# Side-chain swaps in a minibinder against a GNAT acetyltransferase

A proline flanked by two glycines sits in a loop of the target, a GNAT superfamily N-acetyltransferase from Actinomycetes. The binding site also takes in a threonine-rich strand, several aromatic rings and a stretch rich in aspartates.

Target sequence: MEDVVPRVGLTSDPAVGSDVWAVHDAVFGDQDDEASWRGNVWDRHAAREGFRVATAYAGEVLVGFAYGHTGERGQWFSDRLTEVLDDEVSRIWVGGHFEVVTLGVLEQHRGAGVGRRLLDILTAGLPHERWLLQTTADPDEPARRLYAAAGWSVIGPGTGPGTVVMGFRRRPGSAPGCRDRSGAPRSPARRSPRTGSP

Starting binder, 85 residues: MLEVLKFLNSLSDEELKEIIDAFLKEEYEAFRKKDEISYQAYQVASKILIKAISSNADSSELTKEQLVRILRKQLKRLIEKEEKK

Predicted complex (target, then binder):
Amino acid sequence: MEDVVPRVGLTSDPAVGSDVWAVHDAVFGDQDDEASWRGNVWDRHAAREGFRVATAYAGEVLVGFAYGHTGERGQWFSDRLTEVLDDEVSRIWVGGHFEVVTLGVLEQHRGAGVGRRLLDILTAGLPHERWLLQTTADPDEPARRLYAAAGWSVIGPGTGPGTVVMGFRRRPGSAPGCRDRSGAPRSPARRSPRTGSP
Amino acid sequence: MLEVLKFLNSLSDEELKEIIDAFLKEEYEAFRKKDEISYQAYQVASKILIKAISSNADSSELTKEQLVRILRKQLKRLIEKEEKK
Repeated sequence: MEDVVPRVGLTSDPAVGSDVWAVHDAVFGDQDDEASWRGNVWDRHAAREGFRVATAYAGEVLVGFAYGHTGERGQWFSDRLTEVLDDEVSRIWVGGHFEVVTLGVLEQHRGAGVGRRLLDILTAGLPHERWLLQTTADPDEPARRLYAAAGWSVIGPGTGPGTVVMGFRRRPGSAPGCRDRSGAPRSPARRSPRTGSP
Repeated sequence: MLEVLKFLNSLSDEELKEIIDAFLKEEYEAFRKKDEISYQAYQVASKILIKAISSNADSSELTKEQLVRILRKQLKRLIEKEEKK
């Protein structure tokens, strides 16, 4: 196990869904079966503009993934966000953003930086200035620490109890006294995800 | 942990729906005041439910019936994992 460093890669080919399902089910277990997951989750996202998948393979075995696409009003998540976020926050952040839909790493491969490598390659070269994701509200959960360390900040409540929306925005030119993405006790302003269209 | 998981899995669908309702309304104090196993069970269920909501960002809104099924599926998996330790 420790002798095999997972190889990360990037693809837009939805055929990788065959490998992704097994990892999604092992990590989240929130779908009845693969057919349900394909109908409710995978096929819909894979058809969106800007769809891309970061993969982590240990040999031939997928051990982690992350995927996203361009988010637009008219999509369920984007529309729910306009309902739960303050109007001003929603106007700034929702629409034309890059949306990280799911990031998962098999338990036996956690704690070795795989999640961060997946996030980094998923977001590499994105043209979107604003990026969004939903995750747990508990700041002590590993996912929260991962996103915070990568420069994401909480911008508001999520679509259900115990969830928050985090944003990332490409840093504009420095304002006087600005620090990097983690310099202040308060959450830094959340910055732009890259835009890709469905 | 196994005791808490088995306690949760022993509940009826209607009892699980009551837990789901309390979770959705963020009314956890009744469980905190009741007893330790009830509070731990609520915490376990809440973690499962948060994951379910978070991972279905662009799918249809999950119904209570779907959330009960997710809880059952996850509890069986967690019980099996704990029994292998």

All structures and effects on binding here are computed, so they are plausible guesses rather than measurements. Each mutant is compared with the parent, the best design so far. Swapped residues always belong to the binder, and the partners they touch to the target.

## 1. S54I

Ser54, in helix 4, only grazes the target's Gln134, Thr135 and Thr163. Following S54I, the complex is predicted to be far more stable. Ile54 rests against all three and Thr136 too, probably because its larger, branched side chain fills space that serine leaves beside the threonine methyl groups. This mutant becomes the parent.

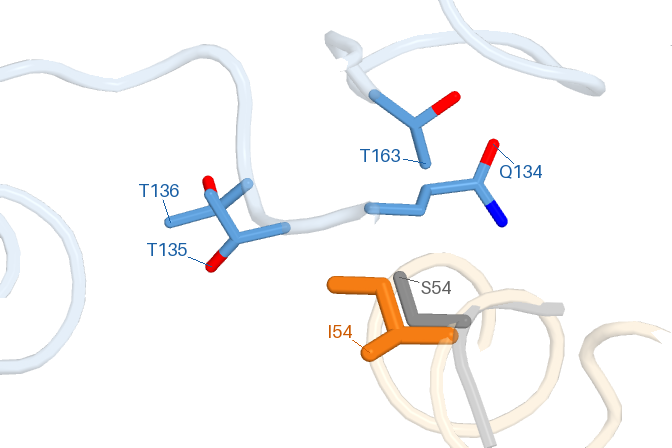
S54I with the target's Gln134, Thr135, Thr136 and Thr163, showing the old side chain in gray, the new one in orange and target residues in blue. Only one of the repeated predictions is pictured each time, with dashes for its possible hydrogen bonds; the text follows the consensus of the predictions, so the two can differ.

## 2. A57W and R77S

The binder's loop residue Ala57 touches the target's Phe77, while its Arg77, in helix 5, forms a salt bridge and a hydrogen bond with Asp25. The predicted effect on binding is neutral, and the parent stays. Trp57 reaches Glu99 and Val101 as well as Phe77, but Ser77 has no lasting partner. A gain may offset a loss, or neither swap may matter much.

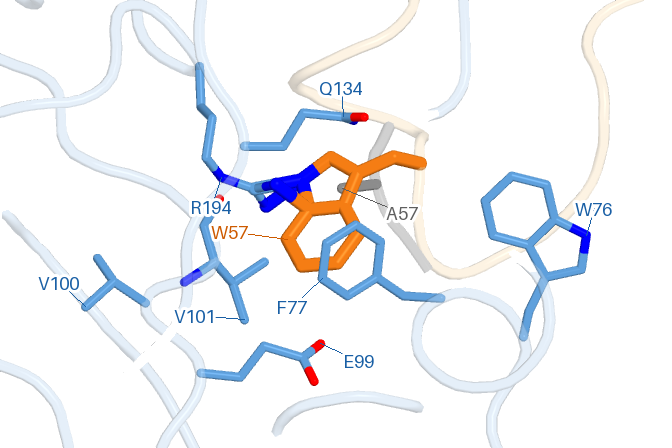
A57W among target residues including Phe77, Glu99 and Val101.

## 3. L24V

Leu24, in helix 2, just brushes the target's Pro161. The L24V variant is predicted to bind about as tightly as the parent, which is kept. Val24 makes the same glancing contact, so the shorter side chain probably has little to lose.

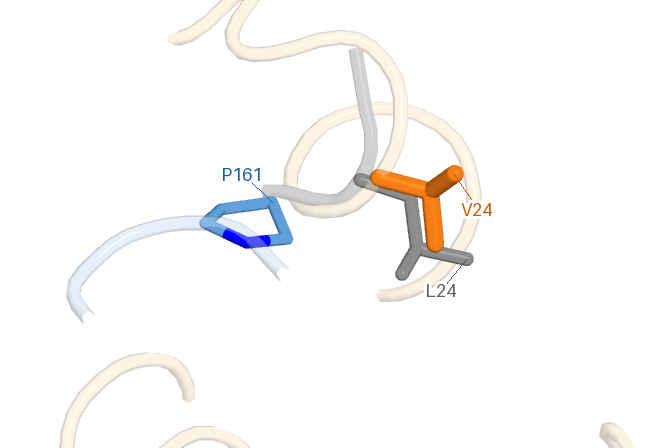
L24V beside the target's Pro161.

## 4. F23V, D58A, R69A and K73E

Phe23, in helix 2, lies against Pro161. Loop residue Asp58 touches His45 and Phe77, close to the like-charged Glu99. In helix 5, Arg69 pairs with Asp32, while Lys73 pairs with Asp25, touches Gly29 and hydrogen-bonds to the Gln31 backbone. This variant is predicted to bind more weakly than the parent, and is set aside.

Ala58 contacts His45 and Val101, but both salt bridges vanish and Val23 hardly reaches Pro161. New contacts from the binder's Leu24, Ile53 and Gln74 do not compensate. Losing the ring and placing Glu73 near aspartates are both plausible costs, though neither is isolated.

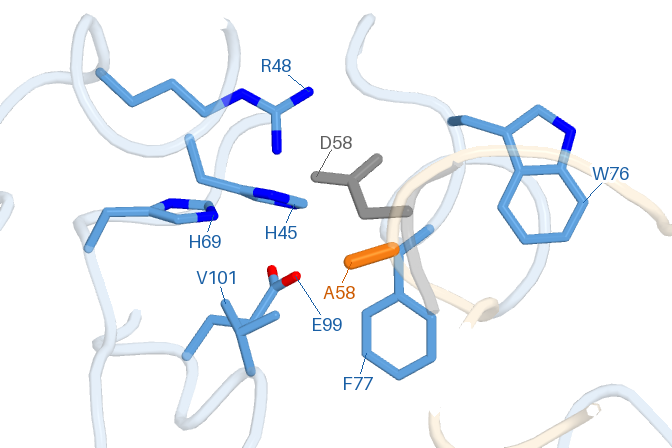
D58A among target residues including His45, Phe77, Glu99 and Val101.

## 5. I54R

Ile54 nestles against the target's Gln134, Thr135, Thr136 and Thr163. Following I54R, the modelled complex is less stable, so isoleucine stays. Arg54 keeps only Thr135, suggesting that a long, charged side chain fits this patch less well than a compact hydrophobic one.

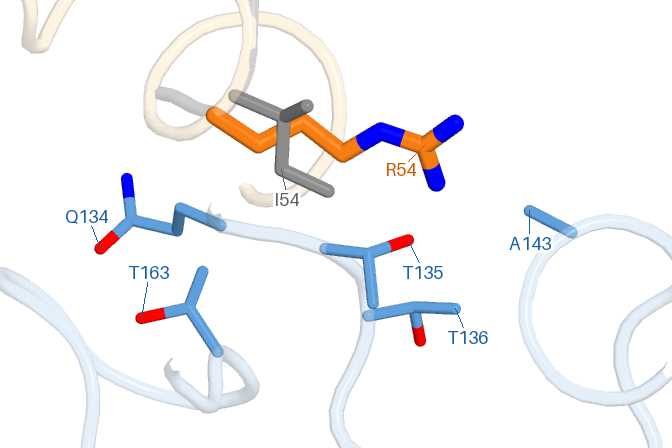
I54R with the target's Gln134, Thr135, Thr136, Ala143 and Thr163.

## 6. R69N

Arg69 forms a salt bridge with the target's Asp32. The computed effect of R69N is neutral for binding, and the parent is unchanged. Asn69 makes no persistent contact, so the bridge seems to add little, as is common when water competes for both charges.

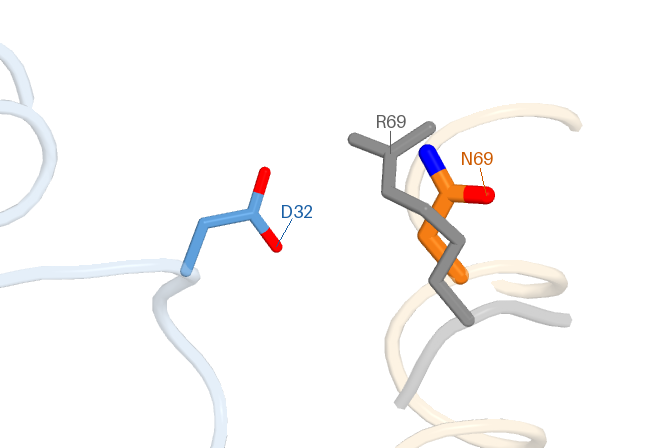
R69N near the target's Asp32.

## 7. I50E and D58I

Ile50, in helix 4, leans on Gly162, and Asp58 touches His45 and Phe77 near Glu99. This variant is predicted to bind less tightly than the parent, and is dropped.

Glu50 still meets Gly162, and Ile58 adds Val101. Elsewhere, the binder's Lys47 gains a salt bridge to Glu141, and its Ala57 shifts from Phe77 to Trp76. The contacts alone do not explain the decline; partly burying a charge at 50 or crowding the loop at 58 might.

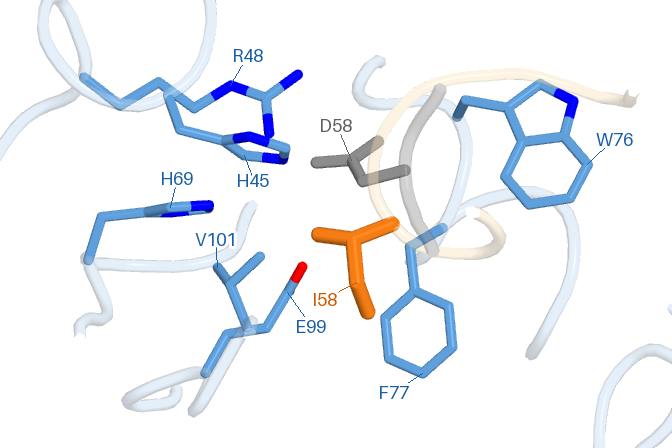
D58I among target residues including His45, Trp76, Phe77 and Val101.

## 8. D58G and S60G

Asp58 still sits against His45 and Phe77 near Glu99, while Ser60, in the same loop, skims Arg44. The double mutant is predicted to bind more strongly than the parent, and takes its place.

The Gly58 backbone hydrogen-bonds to Arg48, and Gly60 lightly touches Arg44 and Trp76. Relief of repulsion from Glu99 may help, although mutants 4 and 7 also remove that charge, alongside other swaps, and fare worse. Glycine may additionally let the loop adopt a more suitable shape. Neither swap can be credited alone.

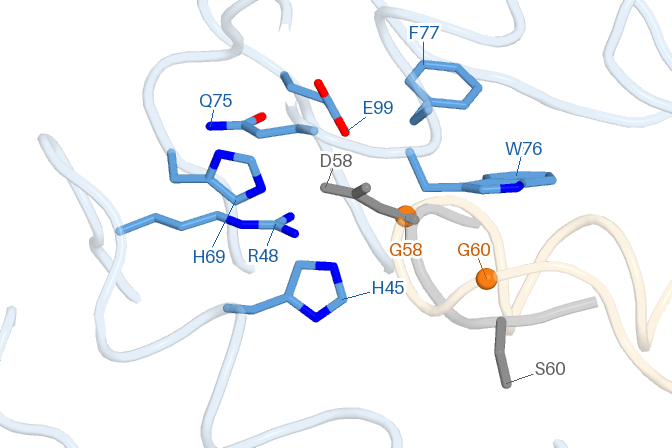
D58G and S60G with target residues including His45, Arg48, Trp76 and Glu99.

## 9. A57T and E61K

In that loop, Ala57 touches Phe77 and Glu61 lies against Trp76. Following these swaps, the complex is predicted to be about equally stable, and neither is kept. Thr57 retains Phe77 and adds a hydrogen bond to Gln134, but Lys61 scarcely meets Trp76 and the binder's Gly58 loses its bond to Arg48. These changes may roughly cancel.

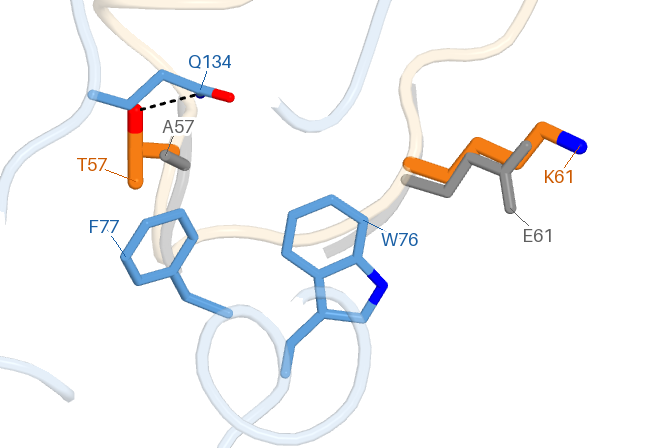
A57T and E61K with the target's Trp76, Phe77 and Gln134.

## 10. F23I, L24V, E26L and R69P

Phe23 and loop residue Glu26 press against Pro161, Leu24 grazes it, and Arg69 pairs with Asp32. The predicted effect is strongly unfavorable for binding, so the parent stays.

Val24 still grazes Pro161, but the other new residues have no stable partners. The binder's Asn56 also loses hydrogen bonds to Asp30 and Gln31, and its Ile50 takes over the Thr136 contact from Ile54. Since L24V and R69N are each neutral alone, suspicion falls on the lost packing around Pro161 and on proline distorting helix 5.

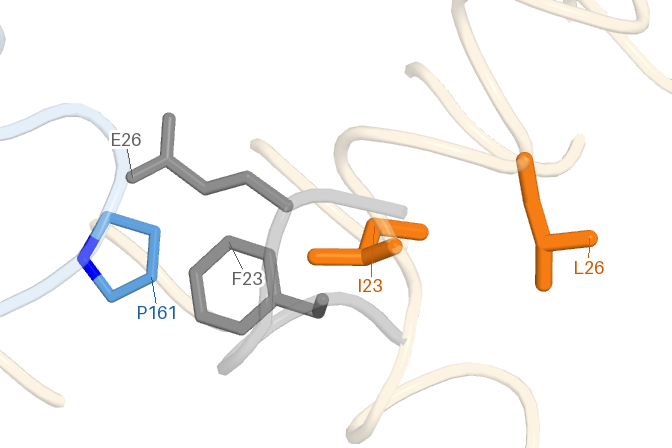
F23I and E26L beside the target's Pro161.

## 11. I50H, S55M, R69K and I70R

In helix 4, Ile50 touches Gly162, and Ser55 touches Phe28 and hydrogen-bonds to Asp30. In helix 5, Arg69 pairs with Asp32 and Ile70 rests on Asp30. This variant is predicted to bind far less tightly than the parent, and is discarded. It cannot be placed reliably on the target, so its contacts are unknown. Extra bulk at 55 or the loss of hydrophobic side chains at 50 and 70 could be responsible.

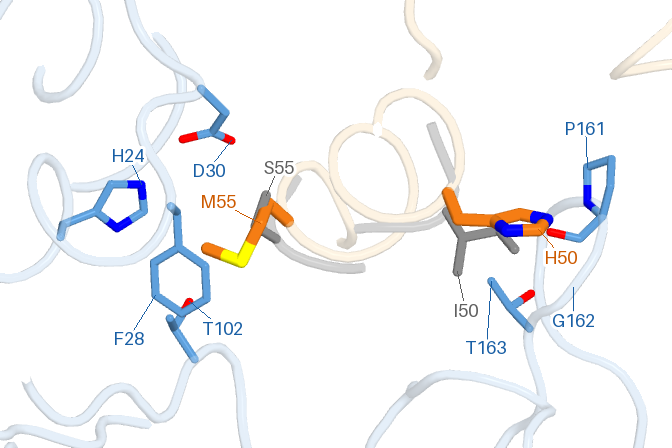
S55M and I50H with target residues including Phe28, Asp30 and Gly162.

## 12. Q74N

Gln74, in helix 5, hydrogen-bonds to the Phe28 backbone and touches Gly29. The Q74N variant is expected to bind on par with the parent, which is retained. Asn74 bonds to the Gly29 backbone instead, apparently an even trade.

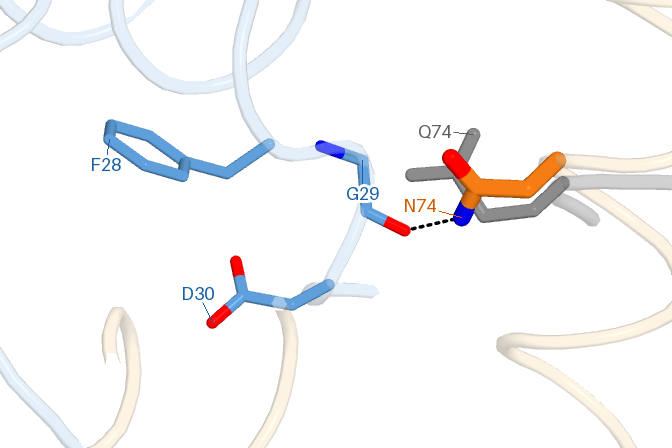
Q74N with the target's Phe28, Gly29 and Asp30.

## 13. F23Y, S55A, A57G and K73H

Phe23 lies on Pro161, Ser55 meets Phe28 and Asp30, and Ala57 touches Phe77. Lys73 engages Asp25, Gly29 and the Gln31 backbone. Following these swaps, the modelled complex is more stable, and this mutant becomes the parent.

Tyr23 stays against Pro161 and adds a hydrogen bond to its backbone. Ala55 fits against Phe28 and Asp30, and the Gly57 backbone bonds to His45. His73 gives up the salt bridge, keeps the Gln31 bond and touches Asp32. Together these changes apparently outweigh losses elsewhere: the binder's Ile54 leaves Thr163, and its Asn56 releases Asp30 and Gln31. The individual contributions cannot be separated here.

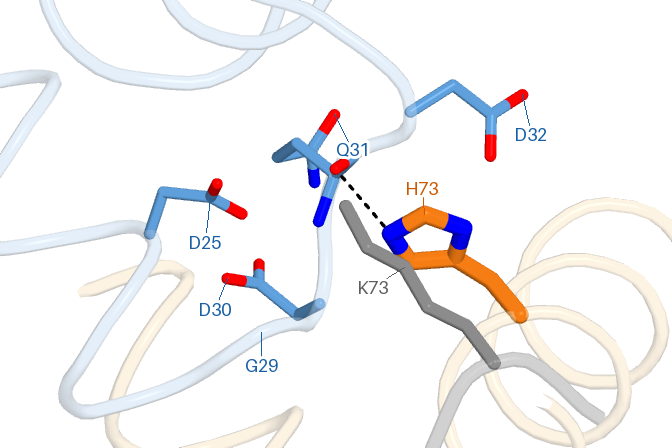
K73H with the target's Asp25, Gly29, Asp30, Gln31 and Asp32.

## 14. L24Y, I50Q, A55L and H73M

Leu24 brushes Pro161, Ile50 touches Gly162, Ala55 meets Phe28 and Asp30, and His73 engages Gln31 and Asp32. The computed effect is unfavorable for binding, and the parent stays.

All the new side chains find packing partners, with Tyr24 now firmly on Pro161, and the binder's Lys47 and Ile54 gain contacts. However, Met73 lacks the hydrogen bond to Gln31, the binder's Lys51 loses Val27 and Phe28, and its Gly57 loses His45. Perhaps the bulkier Leu55 nudges helix 4, trading hydrogen bonds for less useful packing.

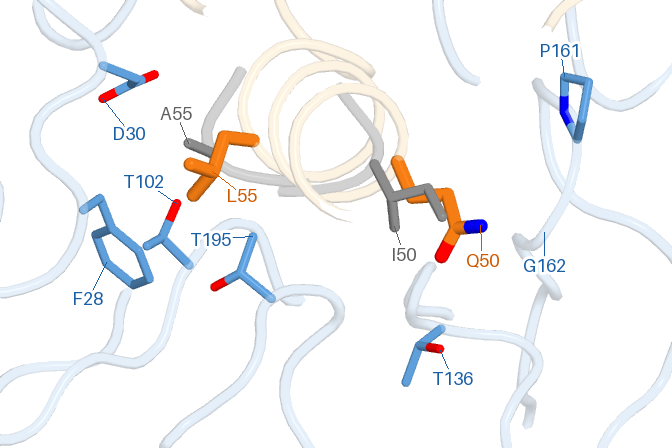
A55L and I50Q with target residues including Phe28, Asp30 and Gly162.

## 15. Y23L

Tyr23 lies against the target's Pro161 and hydrogen-bonds to its backbone. The Y23L variant is predicted to bind less tightly than the parent, so tyrosine stays. Leu23 hardly reaches the proline, and closer packing by the binder's Leu24 does not make up for it. Aromatic faces pair well with proline rings, a likely reason that also fits the valine and isoleucine tried here.

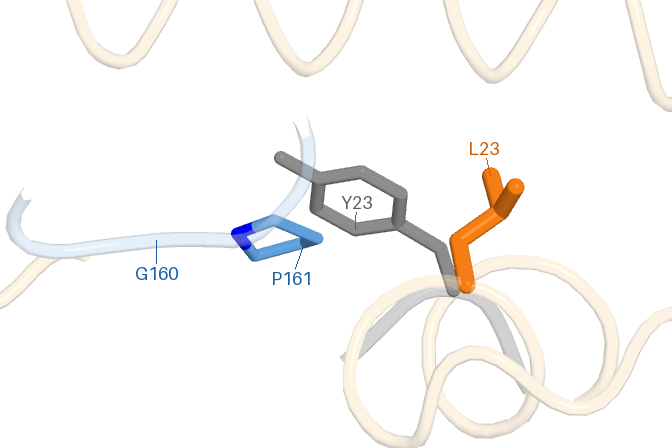
Y23L beside the target's Gly160 and Pro161.

## 16. Q66E and Q74R

In helix 5, Gln66 skims Asn40, while Gln74 bonds to the Phe28 backbone and touches Gly29. This variant is expected to bind about as well as the parent, and is not adopted. Glu66 has no regular partner and Arg74 keeps only Gly29, suggesting that the lost contacts are minor.

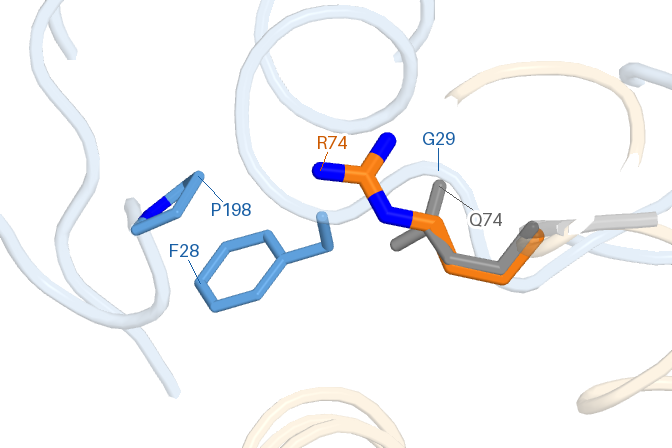
Q74R with the target's Phe28, Gly29 and Pro198.

## The final design and what the target wants

Mutant 13 is the best overall, with predicted binding far better than that of the starting design. It carries F23Y, S54I, S55A, A57G, D58G, S60G and K73H.

Final sequence: MLEVLKFLNSLSDEELKEIIDAYLKEEYEAFRKKDEISYQAYQVASKILIKAIIANGGSGELTKEQLVRILRHQLKRLIEKEEKK

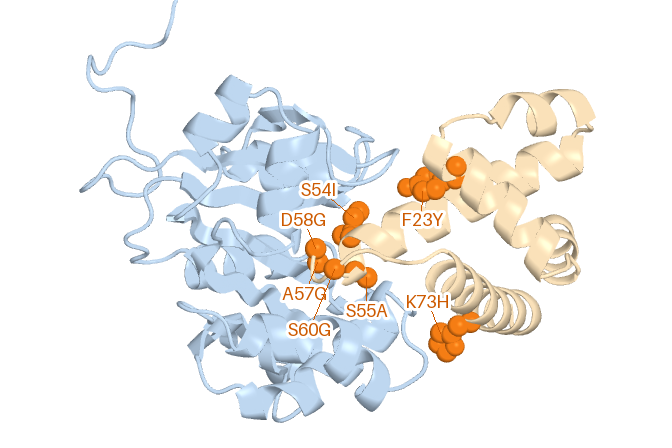
The final complex, with the target in pale blue, the binder in pale orange and side chains that differ from the start as orange spheres.

The predictions most clearly favor a branched hydrophobic residue at binder position 54, against the target's Thr135 and Thr136, and an aromatic ring at 23, against Pro161. Single swaps support both. Evidence from combined swaps favors isoleucine at 50, a small residue at 55, glycines at 57, 58 and 60, and a side chain at 73 that can hydrogen-bond to the Gln31 backbone. Positions 24, 69 and 74 appear more tolerant.

The predictions argue against arginine at 54 and aliphatic residues at 23. Less certainly, they also disfavor polar residues at 50, bulk at 55, proline in helix 5, and a negative charge at 73 facing the target's aspartates.